User: How can a nanobody grip a mostly helical patch where small and oily side chains lie among charged ones? The target is a stress-response A/B barrel domain-containing protein from Schumannella.

Target: MLRHVLIFTLKSDDPTEKAHQVAEIRAKLVGLMDVIPEIKRMDVPADSTGIPRNGDFAIDSDFDDAAGLQAYIDHPAHVEVAKFIGTLVASRAAIDFTL

Starting nanobody: QVQLQESGGGLVQAGGSLRLSCAASERISYIPSMGWFRQGPGKEREFAAAIILVGDKTYYADSVKGRFTISRDNDKNTVYLQMNSLKPDDTAVYYCAAHVSSYRLSPGSPSRYDYWGQGTQVTVSS

Folding the sequences together gives this model.
Amino acid sequence: MLRHVLIFTLKSDDPTEKAHQVAEIRAKLVGLMDVIPEIKRMDVPADSTGIPRNGDFAIDSDFDDAAGLQAYIDHPAHVEVAKFIGTLVASRAAIDFTL
Amino acid sequence: QVQLQESGGGLVQAGGSLRLSCAASERISYIPSMGWFRQGPGKEREFAAAIILVGDKTYYADSVKGRFTISRDNDKNTVYLQMNSLKPDDTAVYYCAAHVSSYRLSPGSPSRYDYWGQGTQVTVSS
């Protein structure tokens, strides 16, 4: 099992706009589970605390292995969702680790 | 919390058409998938159709393929079920359902859906 974790910061400074953006991002990512069978789990939590050094939301996901993760990354449906996310985010960080 | 309200049910002759509407209290762009289920007299609730937010991918029960079409209109916060070539066996209460959970379940499984409407009656007569 390979866990794929990303943390994002949005470009927006407006908490209401950020909440709407995260809701739409989450719905698109969770929807990929019906299209990309390699995704074994997809969670998209928003930061609950508002601590200024924290990111705004995360992708917390599971795949069987590196090949499954690569298939997800390259899948056309993911590419479309990643482009959408890319228009909204200021920064991202990622780690991938085995369980 | 998502509230769902169905409309467009009624009495129709066999071979006829109806369009059901499901209005959501939340933007449907925030809902990963939505579906339609139906329950005939003395039967369990059964899957009819589902639509996935990403790419508008659709799923249908074999009994309705080619006759029913699910679609959505984000601006109206509404999902539709166009039902053509209706048969007496299509007589049922039709329920709109919304999937919000992040765990994988089949689009055809009632357990996948977190929120349900009250239902609208469709009756197909000779």

Reply: It has to cover the nonpolar surface while finding partners for polar groups it takes out of water. All structures and binding outcomes here are computed, not measured. Numbering is sequential along each chain, without an antibody scheme.

In the binder's first loop, CDR1, Tyr30 and Pro32 lie along the target helix from His20 to Val30. In CDR2, Ile52, Leu53, Val54 and Tyr59 cover the target from Ala27 to Asp34. From CDR3, Val100, Ser102 and Arg104 supply hydrogen bonds, and Arg112 forms a salt bridge with target Asp34.

User: What do Y59F and S106V do together?

Reply: This mutant is predicted to bind better and becomes the parent, the design on which further substitutions are made. Without its hydroxyl, binder residue 59 loses a hydrogen bond to the target's Asp34 backbone, which binder Lys57 and Leu105 now engage. Leu53's contacts and Arg112's salt bridge also go, while CDR3 residue 106 has no stable contact either way. The gain may come from this rearrangement, but neither substitution can be credited alone.

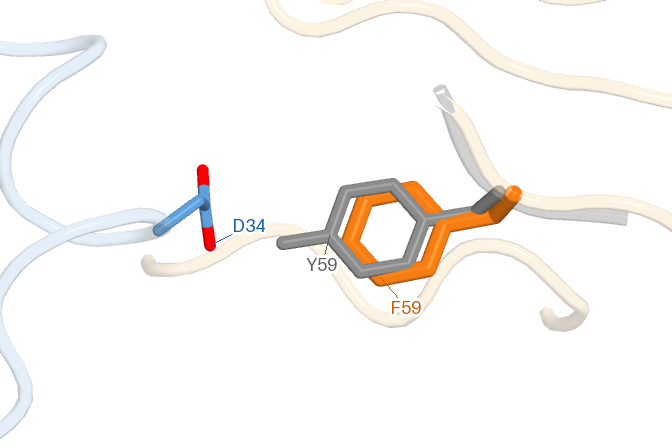
Y59F near target Asp34, with the old side chain gray, the new one orange and the target blue. Here and below, any dashes link polar atoms that lie close in one sampled model; the discussion ignores those that don't recur across predictions.

User: What about Y30W, S102M and R104G?

Reply: The mutant scores far below the parent and cannot be placed reliably on the target. In the parent, Ser102 hydrogen-bonds to target Arg26 and Asp43, and Arg104 to the backbone of Met33 and Ile39. Methionine and glycine lack those side-chain donors, a plausible cause that leaves tryptophan's effect unknown.

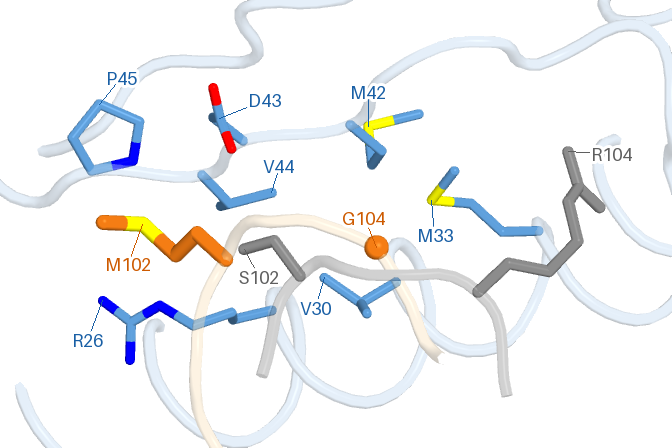
S102M and R104G with target Arg26, Met33 and Asp43.

User: And P32Y?

Reply: It is predicted to bind much worse, with no dependable bound structure. Binder Pro32 rests against target Ala27 and Val30, where a large aromatic ring probably lacks room. Proline may also help hold CDR1 in shape.

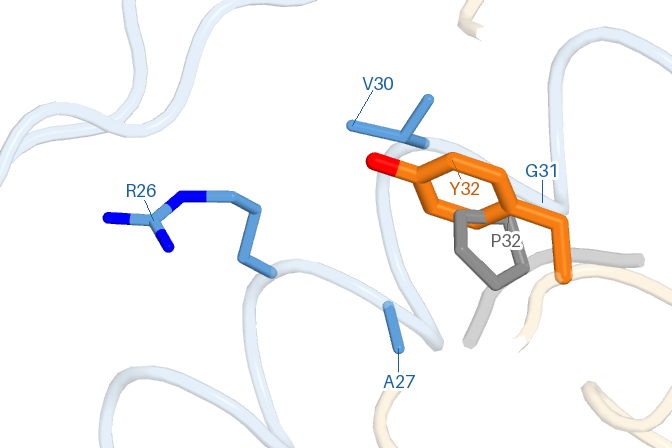
P32Y beside target Ala27, Val30 and Gly31.

User: How do Y30I, P32A and L105F fare?

Reply: They score far below the parent. Binder Ile30 keeps tyrosine's packing partners but cannot hydrogen-bond to target His20, and the smaller Ala32 no longer reaches Val30. Phe105 retains the backbone bond to target Asp34. Elsewhere, binder Val100 and Ser102 lose bonds to Arg26 and Asp43, respectively, and new polar links to target Glu24 and Asp34 apparently fail to compensate.

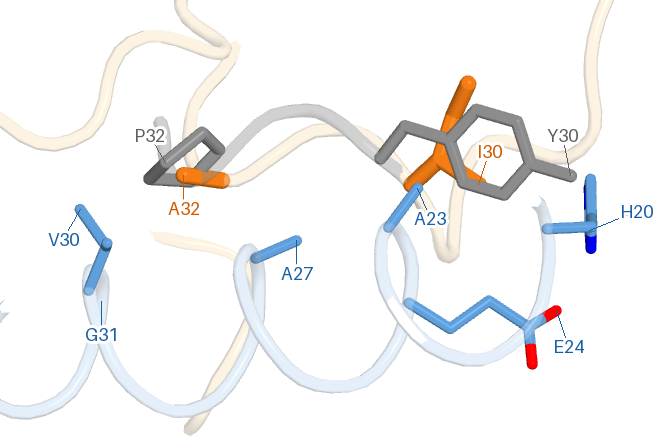
Y30I and P32A along target His20, Glu24, Ala27 and Val30.

User: What happens with Y30E, V54I and S101T?

Reply: Predicted binding is much worse, and the placement is uncertain. Binder Glu30 would bring negative charge near target Glu24, while Ile54 adds bulk where valine meets Lys28, Gly31 and Leu32. Either could hurt, as could changing the binder's lightly contacting Ser101.

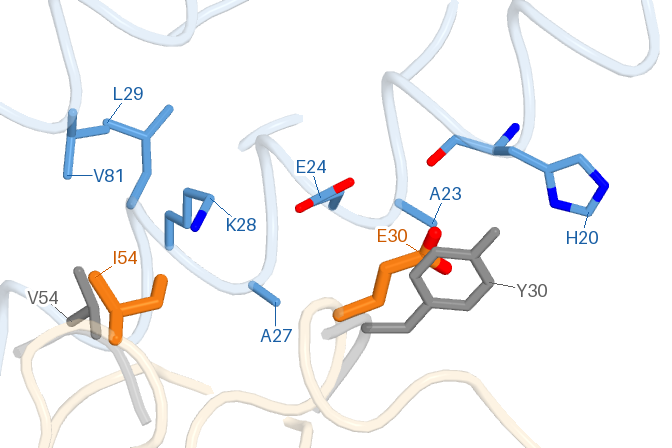
V54I and Y30E laid onto the parent's pose, near target His20, Glu24 and Lys28.

User: What does R104S do alone?

Reply: It scores far below the parent, with no trustworthy pose. Binder Arg104 lies against target Met33 and donates hydrogen bonds to the backbone there and at Ile39, in the adjoining loop. Serine is probably too short to do both jobs.

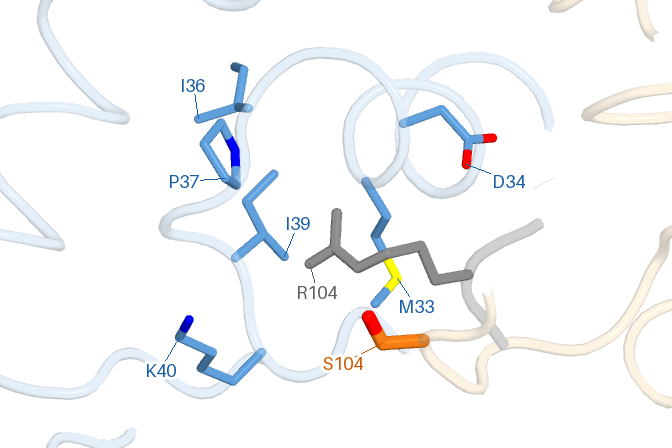
R104S with target Met33, Ile36, Pro37 and Ile39.

User: And S29N with S101M?

Reply: The pair is predicted to bind far worse, leaving the complex unresolved. Binder Ser29 sits against target Glu24, and Ser101 only grazes Arg26 and Val30. Larger residues may crowd the loops, but these modest contacts do not explain so large a drop.

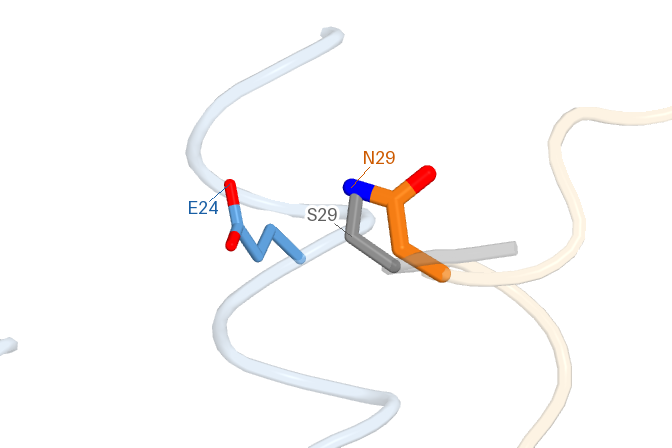
S29N beside target Glu24.

User: What about Y30N?

Reply: This one scores below the parent. Binder Asn30 touches target Ala23 and bonds to the Glu24 backbone, but gives up tyrosine's hydrogen bond to His20 and its packing against His20 and Glu24. A broad ring seems to suit this stretch of helix better than a small amide.

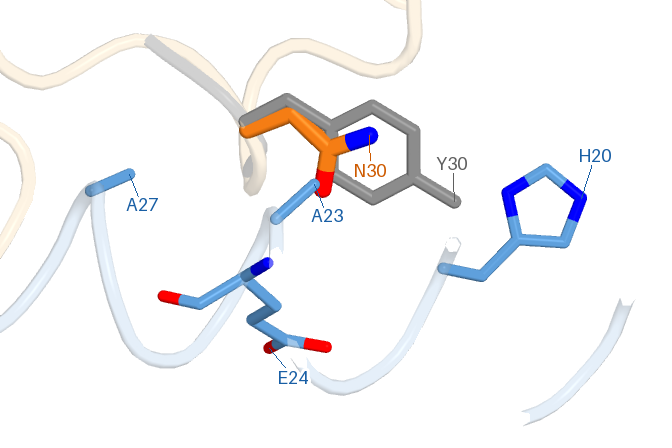
Y30N with target His20, Ala23 and Glu24.

User: How does G55A fare?

Reply: It is predicted to bind better and is carried forward. Gly55 in CDR2 has no lasting contact, whereas alanine reaches target Val35. The methyl group plausibly buries a little more nonpolar surface, and it may also stiffen the loop.

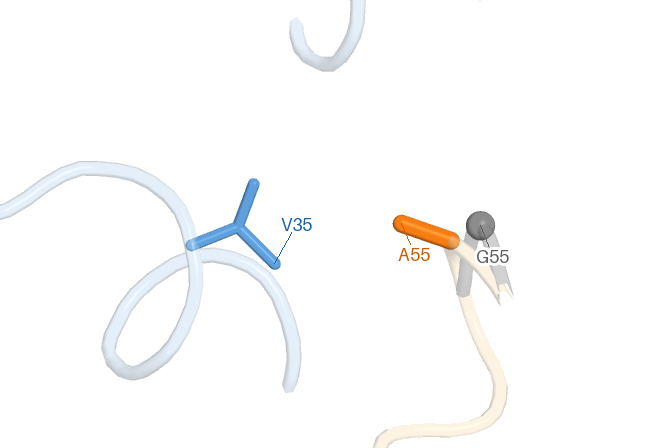
G55A beside target Val35.

User: What of I31Y, I52T and S102V?

Reply: Together they score far below the new parent, and no reliable arrangement emerges. Binder Ile52 covers target Gly31 and Asp34, so threonine would offer less nonpolar surface there. Valine removes the binder's hydroxyl near target Asp43, and tyrosine enlarges a residue that only brushes Ala27. Their effects cannot be separated.

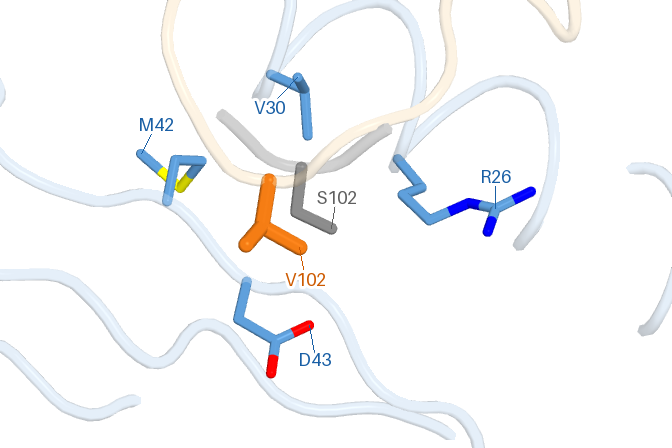
S102V among target Arg26, Val30, Met42 and Asp43.

User: And S29R with I52Y?

Reply: The mutant is expected to bind much worse, and its position is unsettled. Target Gly31 has no side chain, letting binder Ile52 approach the helix closely, so tyrosine may be too bulky. Binder Arg29 could in principle pair with target Glu24, but no such benefit is evident.

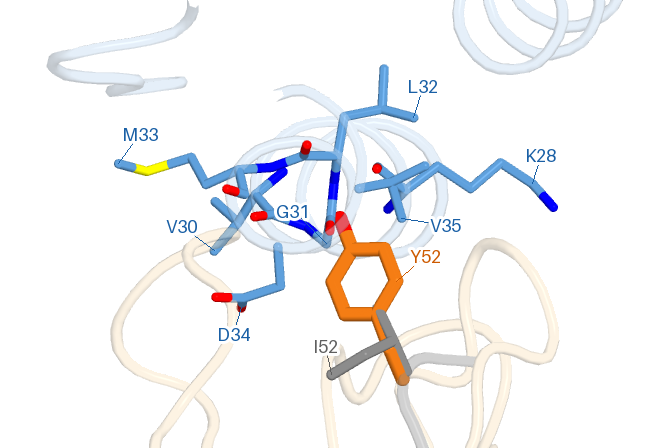
I52Y laid onto the parent's pose, near target Gly31, Asp34 and Val35.

User: What do P32I and V54Q do?

Reply: They score far below the parent. Binder Ile32 still meets target Ala27 and Val30. Gln54 gains a hydrogen bond to target Lys28 but leaves Gly31 and Leu32, while binder Ile52 loses Gly31 and Ala55 loses Val35. The polar bond seems a poor trade for close CDR2 packing, though losing proline may also matter.

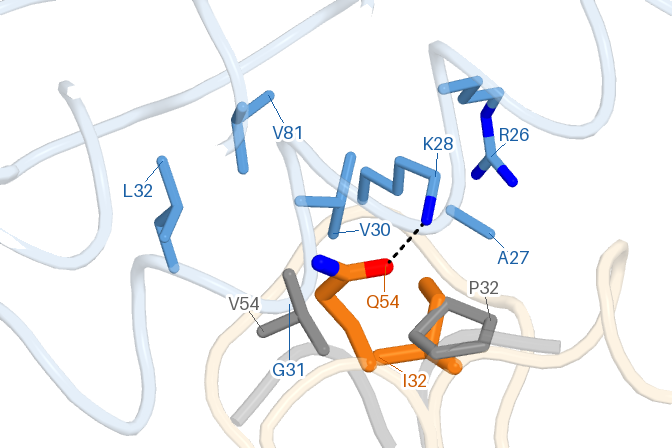
V54Q and P32I with target Ala27, Lys28, Val30 and Leu32.

User: How about Y103L?

Reply: Predicted binding is about the same, so the parent stays. Tyr103 in CDR3 only skims target Met33, and leucine makes no persistent contact, suggesting that the ring contributes little.

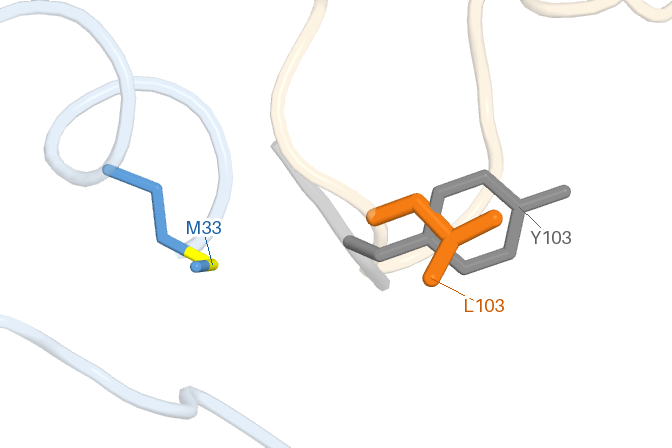
Y103L near target Met33.

User: What happens with Y30W, L53F and H99R?

Reply: This mutant scores above the parent and replaces it. Binder Trp30 covers target His20, Ala23 and Glu24 as tyrosine does, and hydrogen-bonds to the His20 backbone. In CDR3, Arg99 forms a salt bridge with target Asp34 where histidine has no stable contact, although binder Lys57 loses its bond to that residue. Neither leucine nor phenylalanine at 53 steadily engages the target. The larger ring and the charge pair are both plausible contributors, but neither is isolated.

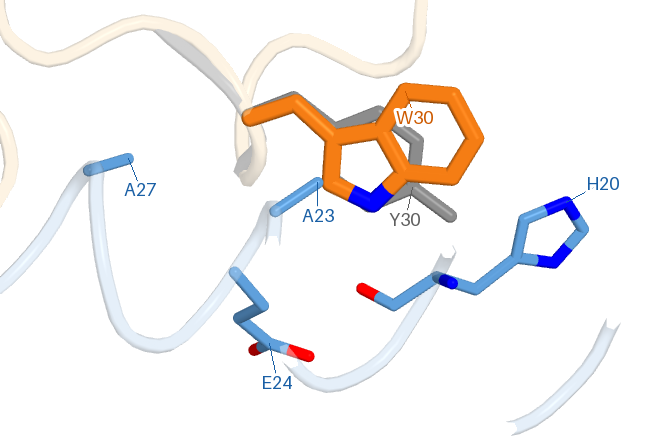
Y30W against target His20, Ala23, Glu24 and Ala27.

User: And L105V?

Reply: It scores roughly level with the parent and is not kept. Binder residue 105 loses its backbone bond to target Asp34, and Trp30 its bond to His20. In apparent compensation, binder Lys57 and Arg112 regain Asp34, and Ser102 bonds to the backbone of target Met42.

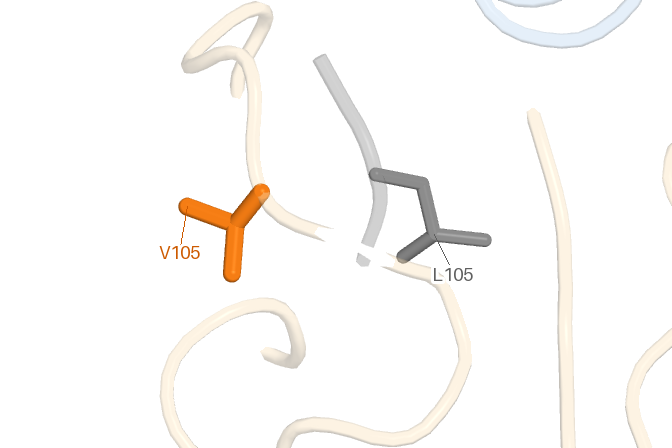
L105V, with the parent laid onto the mutant's pose.

User: What about I52F, S101Y and S102I?

Reply: The combination is predicted to bind far worse. Binder Phe52 keeps target Asp34 but loses Gly31, and Ile102 touches Asp43 without serine's hydrogen bond, probably a costly way to cover a carboxylate. Binder Tyr101 remains marginal, and Trp30 loses its bond to target His20.

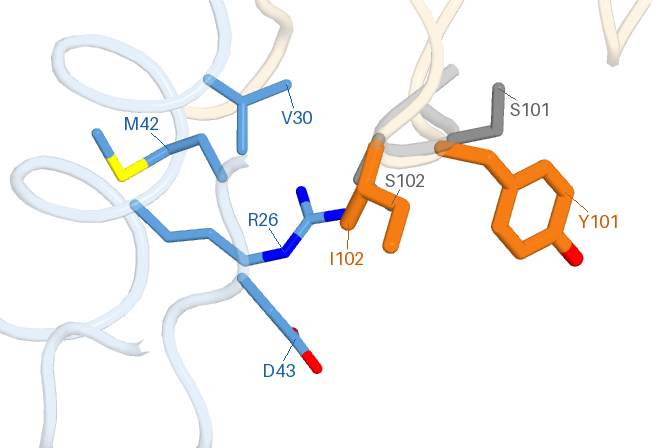
S102I and S101Y near target Arg26, Val30 and Asp43.

User: Does K57R change anything?

Reply: Predicted binding is essentially unchanged, and lysine stays. This CDR2 residue only brushes target Asp34, and arginine adds just a glancing approach to Val35, as fits a peripheral swap that preserves charge.

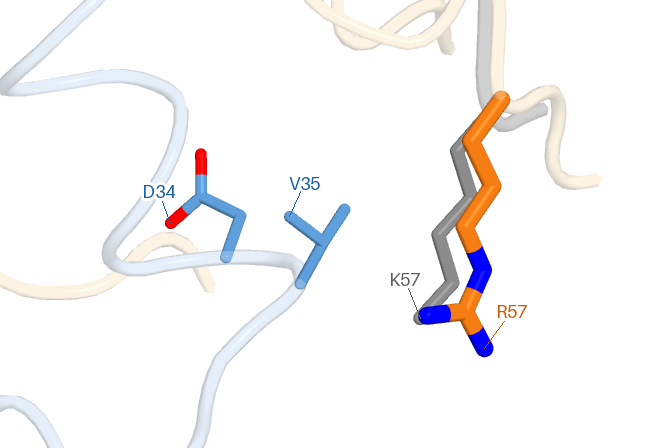
K57R near target Asp34 and Val35.

User: How do W30Y, S33L and A55Y fare?

Reply: They score far below the parent. Binder Tyr30 makes its earlier contacts, and Leu33, like serine, hardly reaches target Asp34. Tyr55 meets target Ala77, whereas alanine lies near Val35. Contacts appear at target His20, Glu24 and Ala27, but binder Ile52 loses Gly31 and Leu105 its bond to Asp34. Since earlier parents accommodate Tyr30, added bulk at 33 or 55 is the likelier main cause.

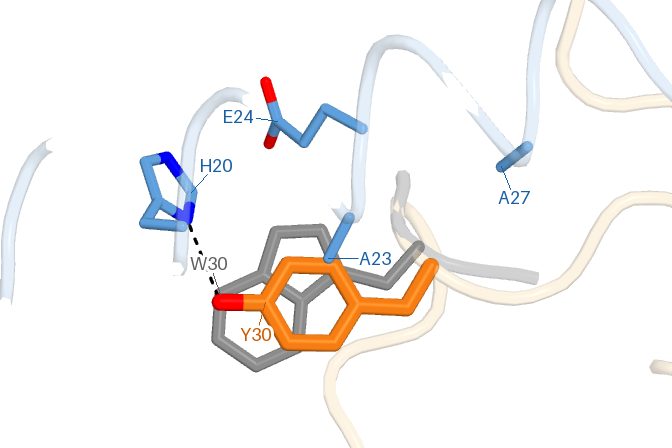
W30Y with target His20, Ala23 and Glu24.

User: Which design comes out best overall?

Reply: The one carrying Y30W, L53F, G55A, Y59F, H99R and S106V. It is predicted to bind far better than the starting nanobody, with a confidently modelled interface.

Its sequence: QVQLQESGGGLVQAGGSLRLSCAASERISWIPSMGWFRQGPGKEREFAAAIIFVADKTFYADSVKGRFTISRDNDKNTVYLQMNSLKPDDTAVYYCAARVSSYRLVPGSPSRYDYWGQGTQVTVSS

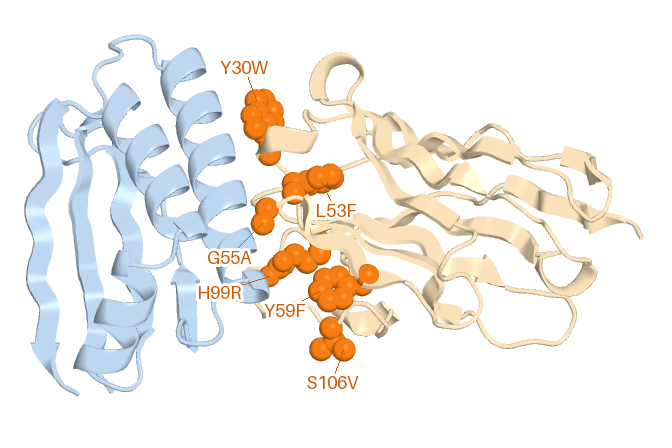
The whole final complex, with the target pale blue, the binder pale orange and side chains that differ from the start as orange spheres.

User: So what does this target want from a binder?

Reply: The predictions favor close packing along the helix, flanked by hydrogen bonds. In CDR1, that means an aromatic hydrogen-bond donor at 30, over target His20, Ala23 and Glu24, and proline at 32 against Ala27 and Val30. In CDR2, they favor compact nonpolar residues: Ile52 and Val54 around target Gly31, and Ala55 near Val35.

CDR3 supplies the polar grip. The clearest case is binder Arg104, long enough to reach the target backbone at Met33, Pro37 and Ile39. The favored design also pairs Ser102 with target Asp43 and Arg99 with Asp34, while the backbones of binder Val100 and Leu105 bond to Arg26 and Asp34. Binder positions 57, 103 and 105 tolerate the single substitutions tried.

The predictions argue against shortening Arg104, putting a small polar residue at 30 or placing a large ring at 32. More tentatively, because the evidence comes from combined substitutions, they disfavor aromatics at 52, polar residues at 52 or 54, and oily replacements for Ser102.